The target is a core-binding (CB) domain-containing protein from Sulfurimonas, and the sequence used here may be just one domain of it. The site of interest is a mostly helical surface with adjoining loops, mixing acidic and hydrophobic side chains.

Target sequence: MKINDKQNELRIWIDKIGLKQKHFAELYAMDLYHDPSEDDIRIFYEKFKGHMKRNTTKIAVIERYLNFLFTLDEFKDAGYVKPKFYFNNKLSKSFIQKMSDITQDN

The binder is a nanobody, numbered sequentially along its chain rather than by an antibody scheme.

Starting sequence: QVQLVESGGGLVQPGGRLRLSCAASGFIYSEGSAQWYRQSPGTERELVAAIRRLDNRTDYGDSVKGRFTISRDNAKTTVYLEMNSLKPEDTATYYCSAWKDLTKYWGRGTQVTVSS

Backbone model:
């Protein structure tokens, strides 16, 4: 699995649930810390941008972001379900899109 | 309209127990960790317990560790604080808090009084 494919998967998911990447990163930082300062959140957003840009980012880092995304109310309220049968813990893009389309038509 | 409403406070004897609830209305519950704080008159508000949404990891203030348990329901609409072995020094107004769209929201508080 190439890191670029994983980074793109995360970008697609963030967009699909109606968030900006900055907003997603800030939500992640708020969960990572119990009582974060504005500076803590801002510094983390710079770190997140680096993770999404660099080819050297480890896949596990992006997988932690995806797992957090699947816990968000925006994800669940849109009717998506966490991928259950992922090849190496992943599902195909077309399967996830089909589930999304089903819940949007309601 | 984001509202957090605490309930479950009251008067209890030392050694007693109470369960506090914090129900959320008007927003998707918890876009980050949820917390309980407490404040006695003349003191700063202090963190009592926190729970992370990603992995339900919990953290506690030293004075309540082992006696209090934070949890939330599966729908993430309500956060709880189970308080056991209550002491007079636990007397305070208890507040829940949560984040929504990078804004921290607070409940109005519920009074807990531990007295013989």
């Amino acid at each position: 699995m190439k890191i670029n494919d994983k980074q793109n998967e995360l970008r697609i998911w963030i967009d699909k649930i109606g968030l900006k990447q900055k907003h997603f990163a800030e939500l992640y930082a708020m969960d990572l810390y119990h009582d974060p300062s504005e500076d803590d959140i801002r510094i983390f957003y710079e770190k997140f941008k680096g993770h999404m840009k660099r080819n050297t980012t480890k896949i596990a880092v992006i997988e932690r972001y995806l797992n957090f995304l699947f816990t968000l109310d925006e994800f669940k309220d849109a009717g998506y379900v966490k991928p259950k049968f992922y090849f190496n813990n992943k599902l195909s893009k077309s399967f996830i899109q089909k589930m999304s389309d089903i819940t949007q038509d309601n | 309209q984001v509202q957090l409403v605490e309930s479950g406070g009251g008067l209890v004897q030392p050694g007693g127990r109470l369960r506090l609830s914090c129900a959320a209305s008007g927003f998707i519950y918890s876009e980050g960790s949820a917390q309980w704080y407490r404040q006695s008159p003349g003191t700063e508000r202090e963190l009592v317990a926190a729970i992370r949404r990603l992995d339900n990891r919990t953290d506690y203030g030293d004075s309540v560790k082992g006696r209090f348990t934070i949890s939330r329901d599966n729908a993430k609409t309500t956060v709880y604080l189970e308080m056991n072995s209550l002491k007079p020094e636990d007397t305070a107004t208890y507040y829940c808090s949560a984040w929504k769209d990078l804004t921290k929201y607070w409940g109005r508080g519920t009074q807990v009084t531990v007295s013989s």

Every structure and binding change here comes from a computer model's assessment of the interface, and none is measured. Each mutant is compared with the working design, the best one so far. At the outset that is the starting nanobody, which the model cannot place on the target with confidence.

Does the D101→G mutant gain or lose affinity for the target? Neither; predicted affinity is about the same. The mutation removes a negative charge from CDR3 and frees up the backbone, but neither version settles into a reliable pose, so there are no contacts to compare. D101 stays.

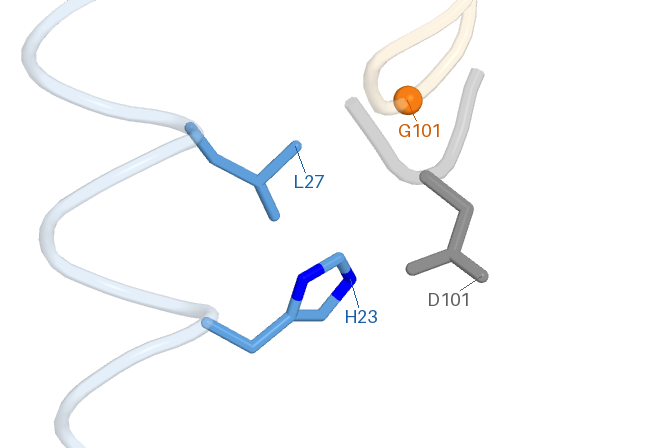
D101→G near target H23 and L27, with the old side chain in gray, the new one in orange and target residues in blue. Only one of the repeated predictions is pictured each time, with dashes for its possible hydrogen bonds; some don't hold up in repeat predictions, and the text doesn't count them.

If the binder carried R53→L, would its binding get stronger? No, it is predicted to weaken. This CDR2 mutation trades a long, positively charged side chain for a shorter hydrophobic one. With both poses uncertain, no particular contact accounts for the drop, and R53 remains.

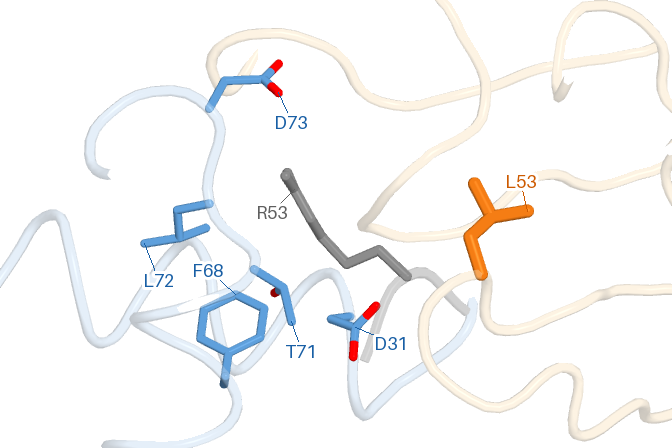
R53→L beside target D31, F68, T71, L72 and D73.

Does S33→P reduce how well the binder holds the target? No, the modelled hold becomes firmer, and a credible pose appears. The new proline in CDR1 only grazes target D31, so direct contact explains little. Proline restricts the backbone, and it may steady the loop in a shape that suits the site. P33 joins the working design.

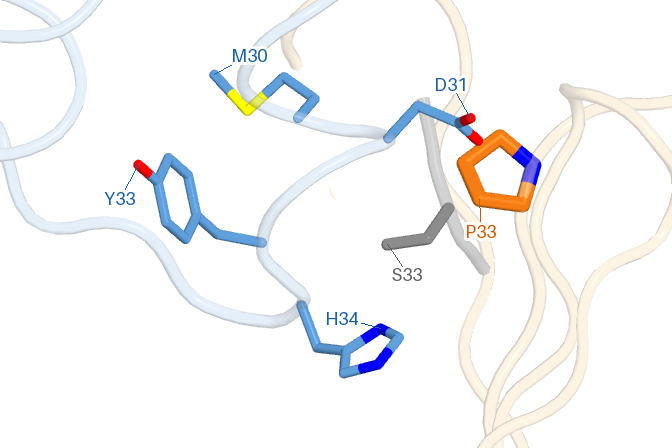
S33→P with target M30, D31, Y33 and H34.

Which way does affinity move with R53→L now that P33 is in place? Downward, in the prediction. In the working design, R53 lies against target F68, T71 and L72, hydrogen-bonds to the backbone of T71, and uses its own backbone to bond to D31. With leucine the pose becomes uncertain. Leucine offers a greasy surface but no side-chain hydrogen bonds, which may be the shortfall. The mutation is dropped.

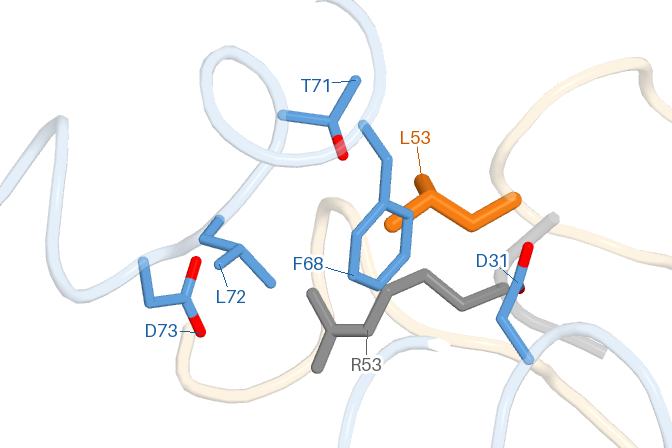
R53→L in the P33 design, with target D31, F68, T71, L72 and D73.

Does a mutant with both Q35→L and R53→G gain or lose affinity? It loses a great deal of predicted affinity, along with any dependable pose. Q35 in CDR1 only brushes target H34, while R53 reaches F68, T71 and L72. Glycine leaves no side chain to cover that patch, a plausible cause, though the two mutations cannot be separated here. Neither is kept.

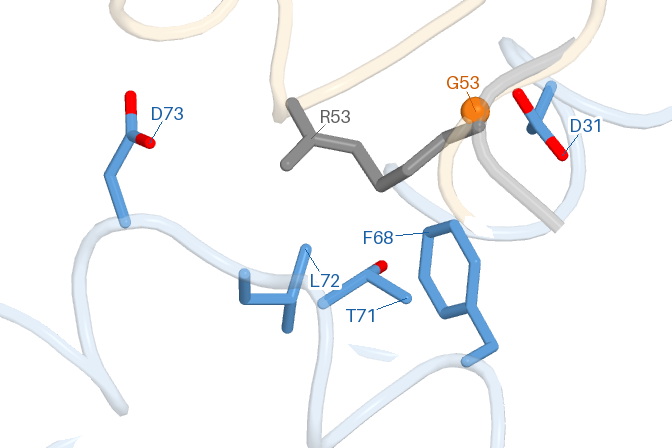
R53→G, with the mutant laid onto the earlier design's pose, near target D31, F68, T71, L72 and D73.

Would R52→Y make binding stronger? No, the model expects it to be far weaker. R52 in CDR2 rests against target D31 and hydrogen-bonds to the backbone of L32, whereas the tyrosine mutant has no clear placement. A flexible, positive arginine suits an acidic neighbor and a backbone carbonyl, and a stiff, neutral ring probably cannot do the same job. R52 stays.

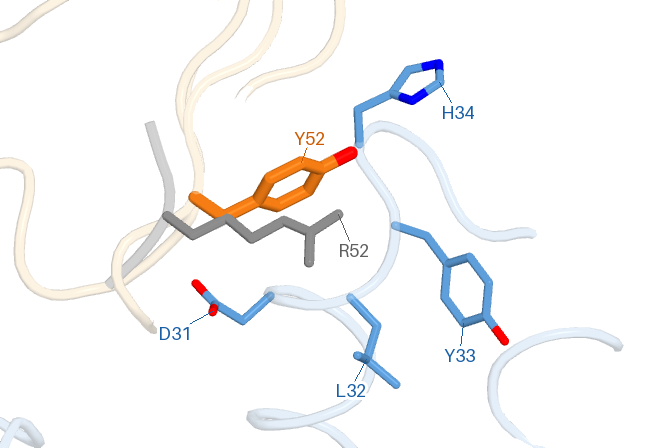
R52→Y alongside target D31, L32, Y33 and H34.

Do L54→Q and K104→R together loosen the binder's hold? Yes, the computed hold is reduced. L54 in CDR2 sits against target N67 and F68, with its backbone bonded to D31. K104 in CDR3 forms a salt bridge with D35 and a hydrogen bond to the backbone of H34. The mutant's pose is unreliable. Arginine preserves the charge, so a polar glutamine beside F68 is the more obvious suspect, but either mutation could be responsible. Both are set aside.

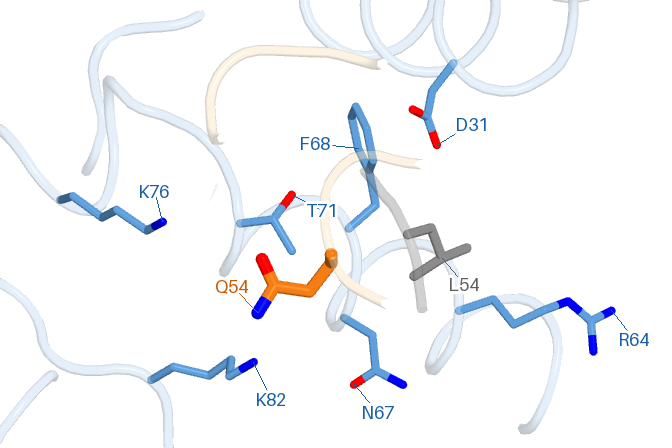
L54→Q, with the mutant laid onto the earlier design's pose, among target D31, R64, N67, F68, T71, K76 and K82.

Where does affinity go with N56→G? The prediction moves downward, and the pose loses its definition. N56 in CDR2 has no lasting contact with the target, so the contacts do not explain this. Glycine may loosen the loop that presents binder residues 52 to 54. The working design keeps N56.

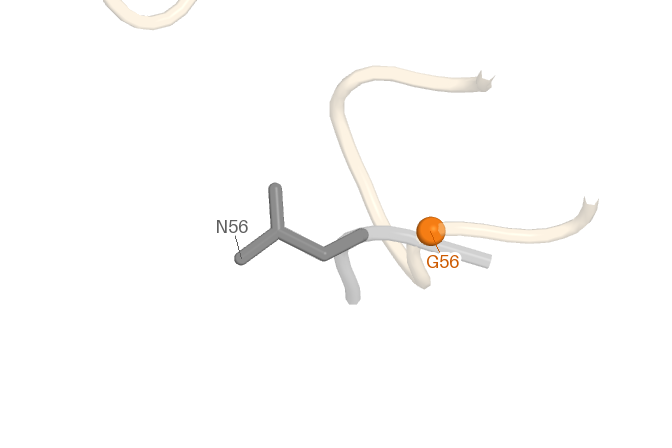
N56→G, with no target residue close enough to be drawn.

Does the L54→N mutant gain or lose affinity? It loses heavily in the model, which can no longer place it with confidence. Leucine's contacts with target N67 and F68 are at stake again, this time with no second mutation. Asparagine is similar in size but polar, which suggests that an amide is a poor partner for the aromatic ring of F68. L54 is retained.

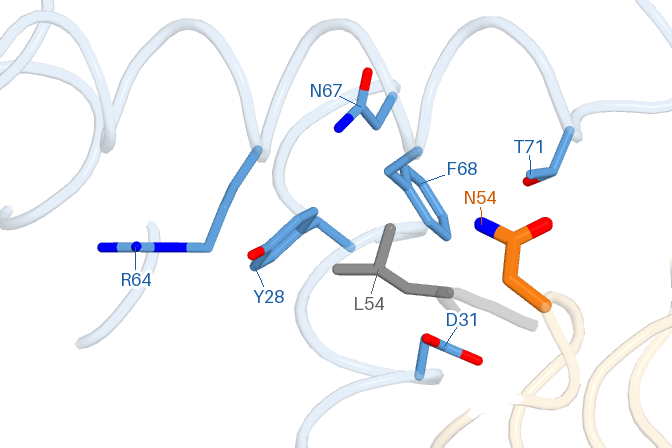
L54→N, with the mutant laid onto the earlier design's pose, near target Y28, D31, R64, N67, F68 and T71.

If CDR3 carried W99→R, would binding get stronger? No, it is expected to weaken. Like tryptophan, arginine touches target M30 and hydrogen-bonds to the backbone of H34. The visible change is next door, where binder K100 loses its salt bridge to target D73. The indole ring may help position the loop so that this bridge can form. W99 stays.

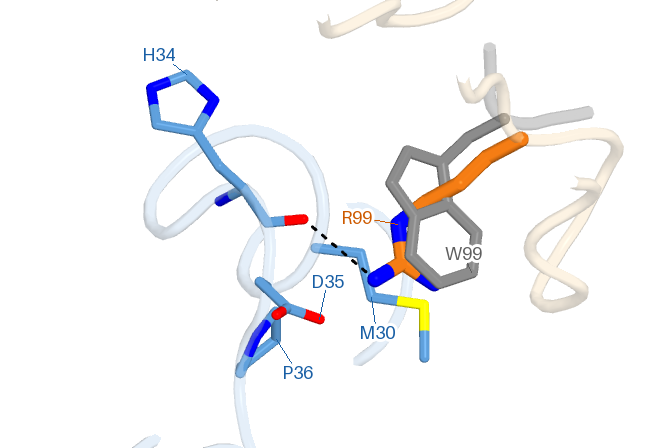
W99→R next to target M30, H34, D35 and P36.

Does pairing R53→Q with L54→A reduce the hold? No, the predicted hold is about the same. Q53 keeps the hydrogen bonds to target D31 and the T71 backbone, still touches F68 and T71, and adds a bond to T71 itself, though it gives up L72. A54 keeps its backbone bond to D31 and its contact with F68 but loses N67. Elsewhere, binder P33 settles against D31 while binder L47 leaves H34.

In this pairing, then, position 53 manages without a charge and position 54 with a small nonpolar side chain. With no net gain, the working design is unchanged.

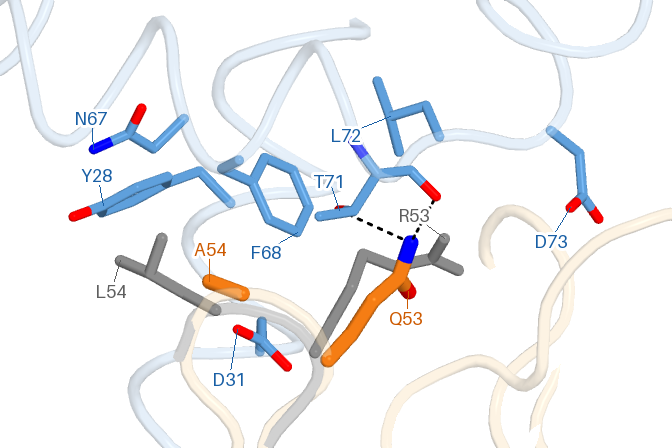
R53→Q and L54→A with target Y28, D31, N67, F68, T71, L72 and D73.

Which direction does affinity take with S30→G and A50→G? Downward, by the model's estimate, and the pose becomes doubtful. S30 in CDR1 only skims target D73, while the methyl group of A50 in CDR2 meets H34. The glycines remove those side chains and add flexibility, and either effect could matter. Neither mutation is carried forward.

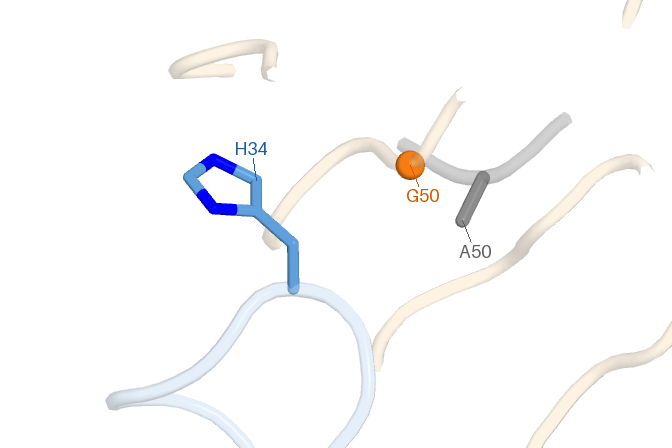
A50→G beside target H34.

Does the mutant with K100→E and L102→P gain or lose affinity? It suffers a large predicted loss and has no trustworthy pose. In CDR3, K100 forms a salt bridge with target D73, and L102 nestles among H23, E26, L27 and M30. Glutamate would turn attraction into repulsion, while proline would shrink the hydrophobic contact and constrain the loop. Both are plausible causes, and both are discarded.

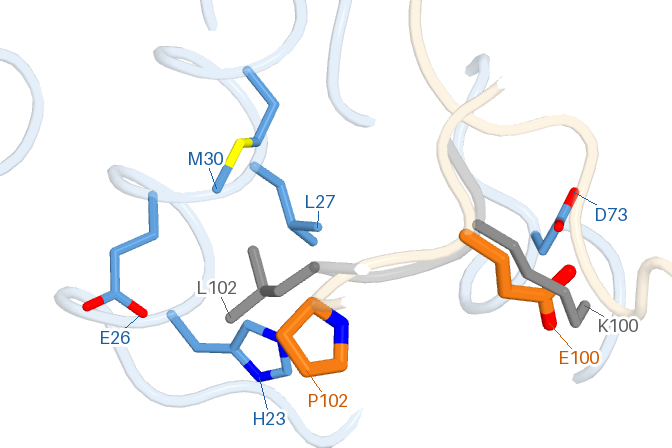
K100→E and L102→P, with the mutant laid onto the earlier design's pose, near target H23, E26, L27, M30 and D73.

Would I28→D strengthen binding? No, modelled binding weakens and the placement becomes uncertain. I28 in CDR1 sits at the fringe of the interface, lightly touching target D73 and D77. Aspartate brings a negative charge toward both, so repulsion is a reasonable explanation. I28 remains.

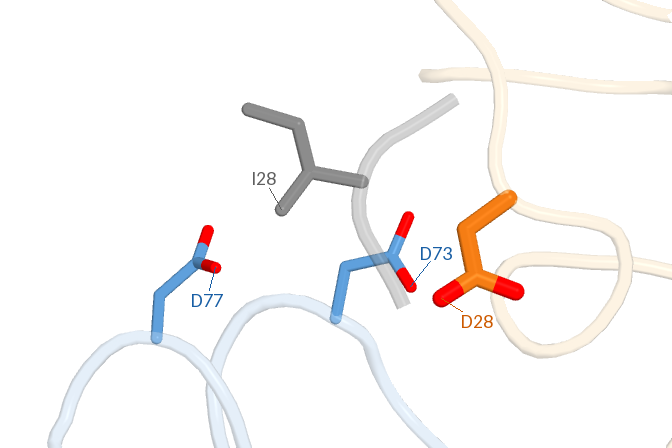
I28→D near target D73 and D77.

Does R57→S weaken the hold? No, the hold is predicted to become firmer. Neither arginine nor serine makes a persistent target contact from this CDR2 position. Elsewhere, binder R52 gains a contact with target H34 and binder L47 loses one. The benefit looks indirect, perhaps a small resettling of the loop. S57 joins P33 in the working design.

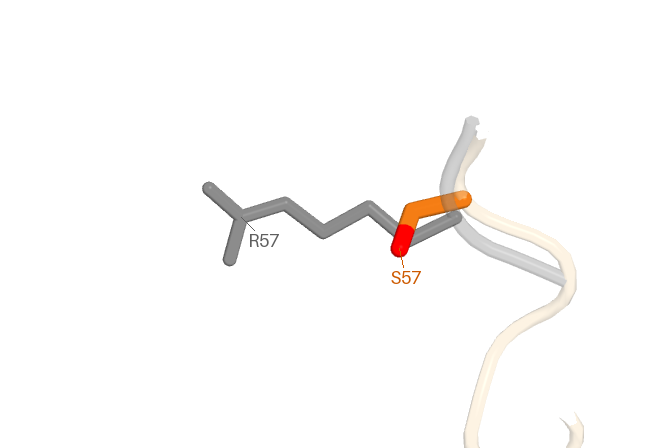
R57→S, with no target residue near enough to be shown.

Which way does affinity move with S30→H and L54→M? Upward, according to the model. By now S30 hydrogen-bonds to target D73 and the backbone of T71. Histidine keeps only the bond from its own backbone to D73, but leans against D73 and K76. M54 preserves the backbone bond to D31 and the F68 contact, and trades N67 for Y28, D31 and L32. Its long, flexible side chain seems to fit further into this largely hydrophobic patch.

There are apparent costs, as binder E31 approaches the like-charged target E74 and R53 leaves T71. The gain belongs to the pair, and both mutations enter the working design.

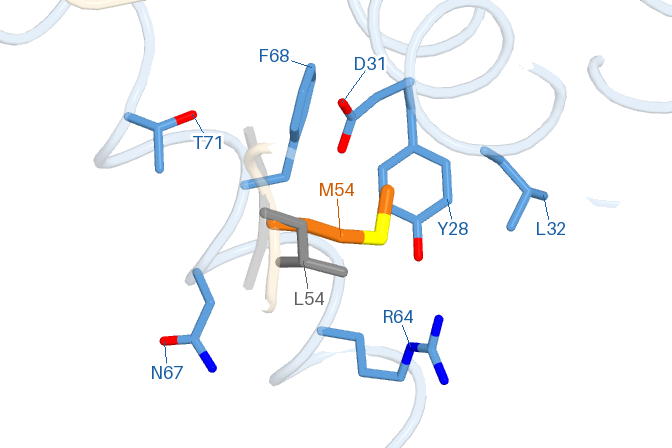
L54→M among target Y28, D31, L32, R64, N67, F68 and T71.

In this new setting, does R53→L gain or lose affinity? It loses predicted affinity. R53 now contributes only its backbone bond to target D31, which leucine keeps while adding a contact with T71. Binder H30, however, loses touch with K76. A lost side-chain hydrogen bond cannot be the reason here, so the recurring preference for arginine may involve loop positioning or the polar, acidic surroundings. R53 stays.

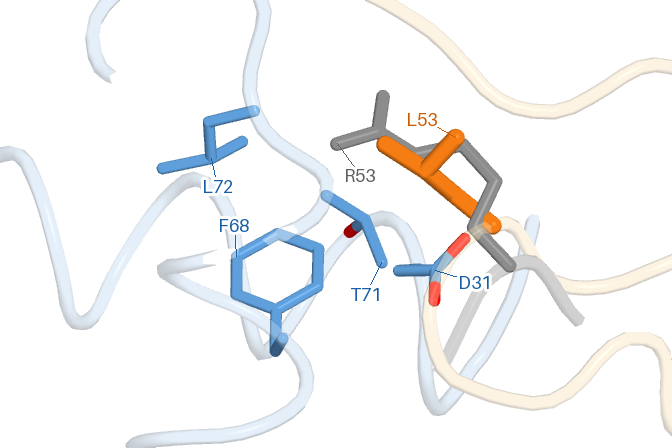
R53→L in the design carrying H30 and M54, with target D31, F68, T71 and L72.

If the binder carried R53→L together with M54→L, would binding get stronger? No, it is computed to be far weaker. Both backbone bonds to target D31 survive, and L53 touches T71. L54 meets F68 and L91 but lacks methionine's side-chain contacts with Y28, D31 and L32. Binder Y29 takes over from H30 at K76, and E31 moves away from E74. The drop exceeds that of R53→L alone, which supports methionine at 54, at least beside L53. Neither mutation is kept.

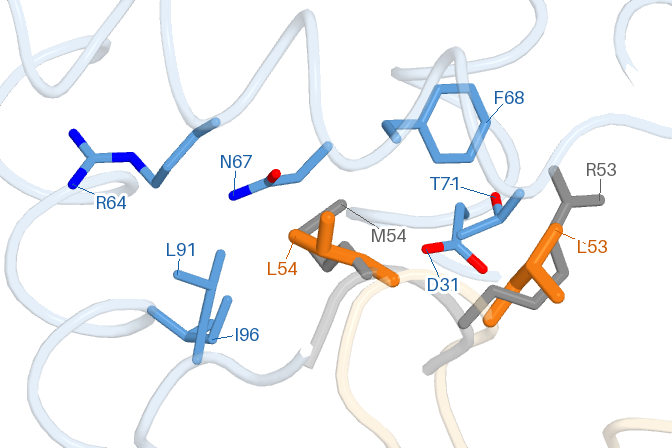
R53→L and M54→L, with the old binder laid onto the new pose, near target D31, R64, N67, F68, T71, L91 and I96.

The best design overall carries S30→H, S33→P, L54→M and R57→S. Its predicted binding is far better than that of the starting nanobody, although the modelled interface is only moderately confident.

Final sequence: QVQLVESGGGLVQPGGRLRLSCAASGFIYHEGPAQWYRQSPGTERELVAAIRRMDNSTDYGDSVKGRFTISRDNAKTTVYLEMNSLKPEDTATYYCSAWKDLTKYWGRGTQVTVSS

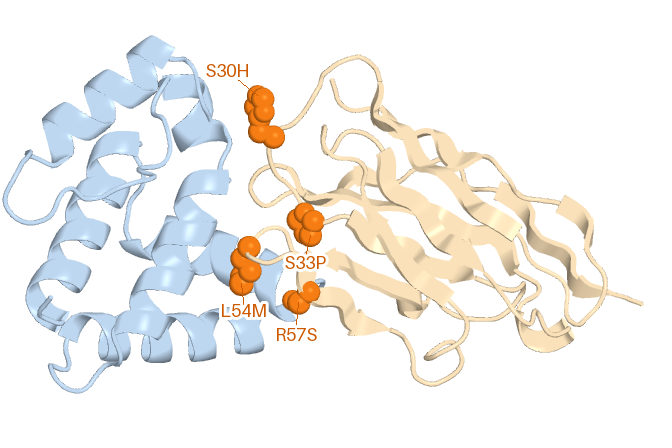
The whole final complex, with the target in pale blue, the binder in pale orange and side chains that differ from the start as orange spheres.

So what does this target want? In CDR2, the predictions favor arginine at 52, reaching target D31, L32 and H34, and backbone hydrogen bonds from 53 and 54 to D31. Position 53 suits a long polar side chain, either arginine or, when paired with A54, glutamine. Position 54 suits a nonpolar one, with methionine spanning target Y28, L32 and F68.

In CDR3, the favored design sets W99 against target M30 and L102 against L27 and M30, while K100 and K104 pair with D73 and D35. In CDR1, H30 meets D73 and K76, though its benefit is seen only alongside M54. P33 and S57 appear to help indirectly.

The predictions argue against leucine at 53, tyrosine at 52, amides at 54, arginine at 99 and glycine at 56. They also caution against adding acidic side chains near target D73 and D77, although the binder's existing E31 is tolerated there.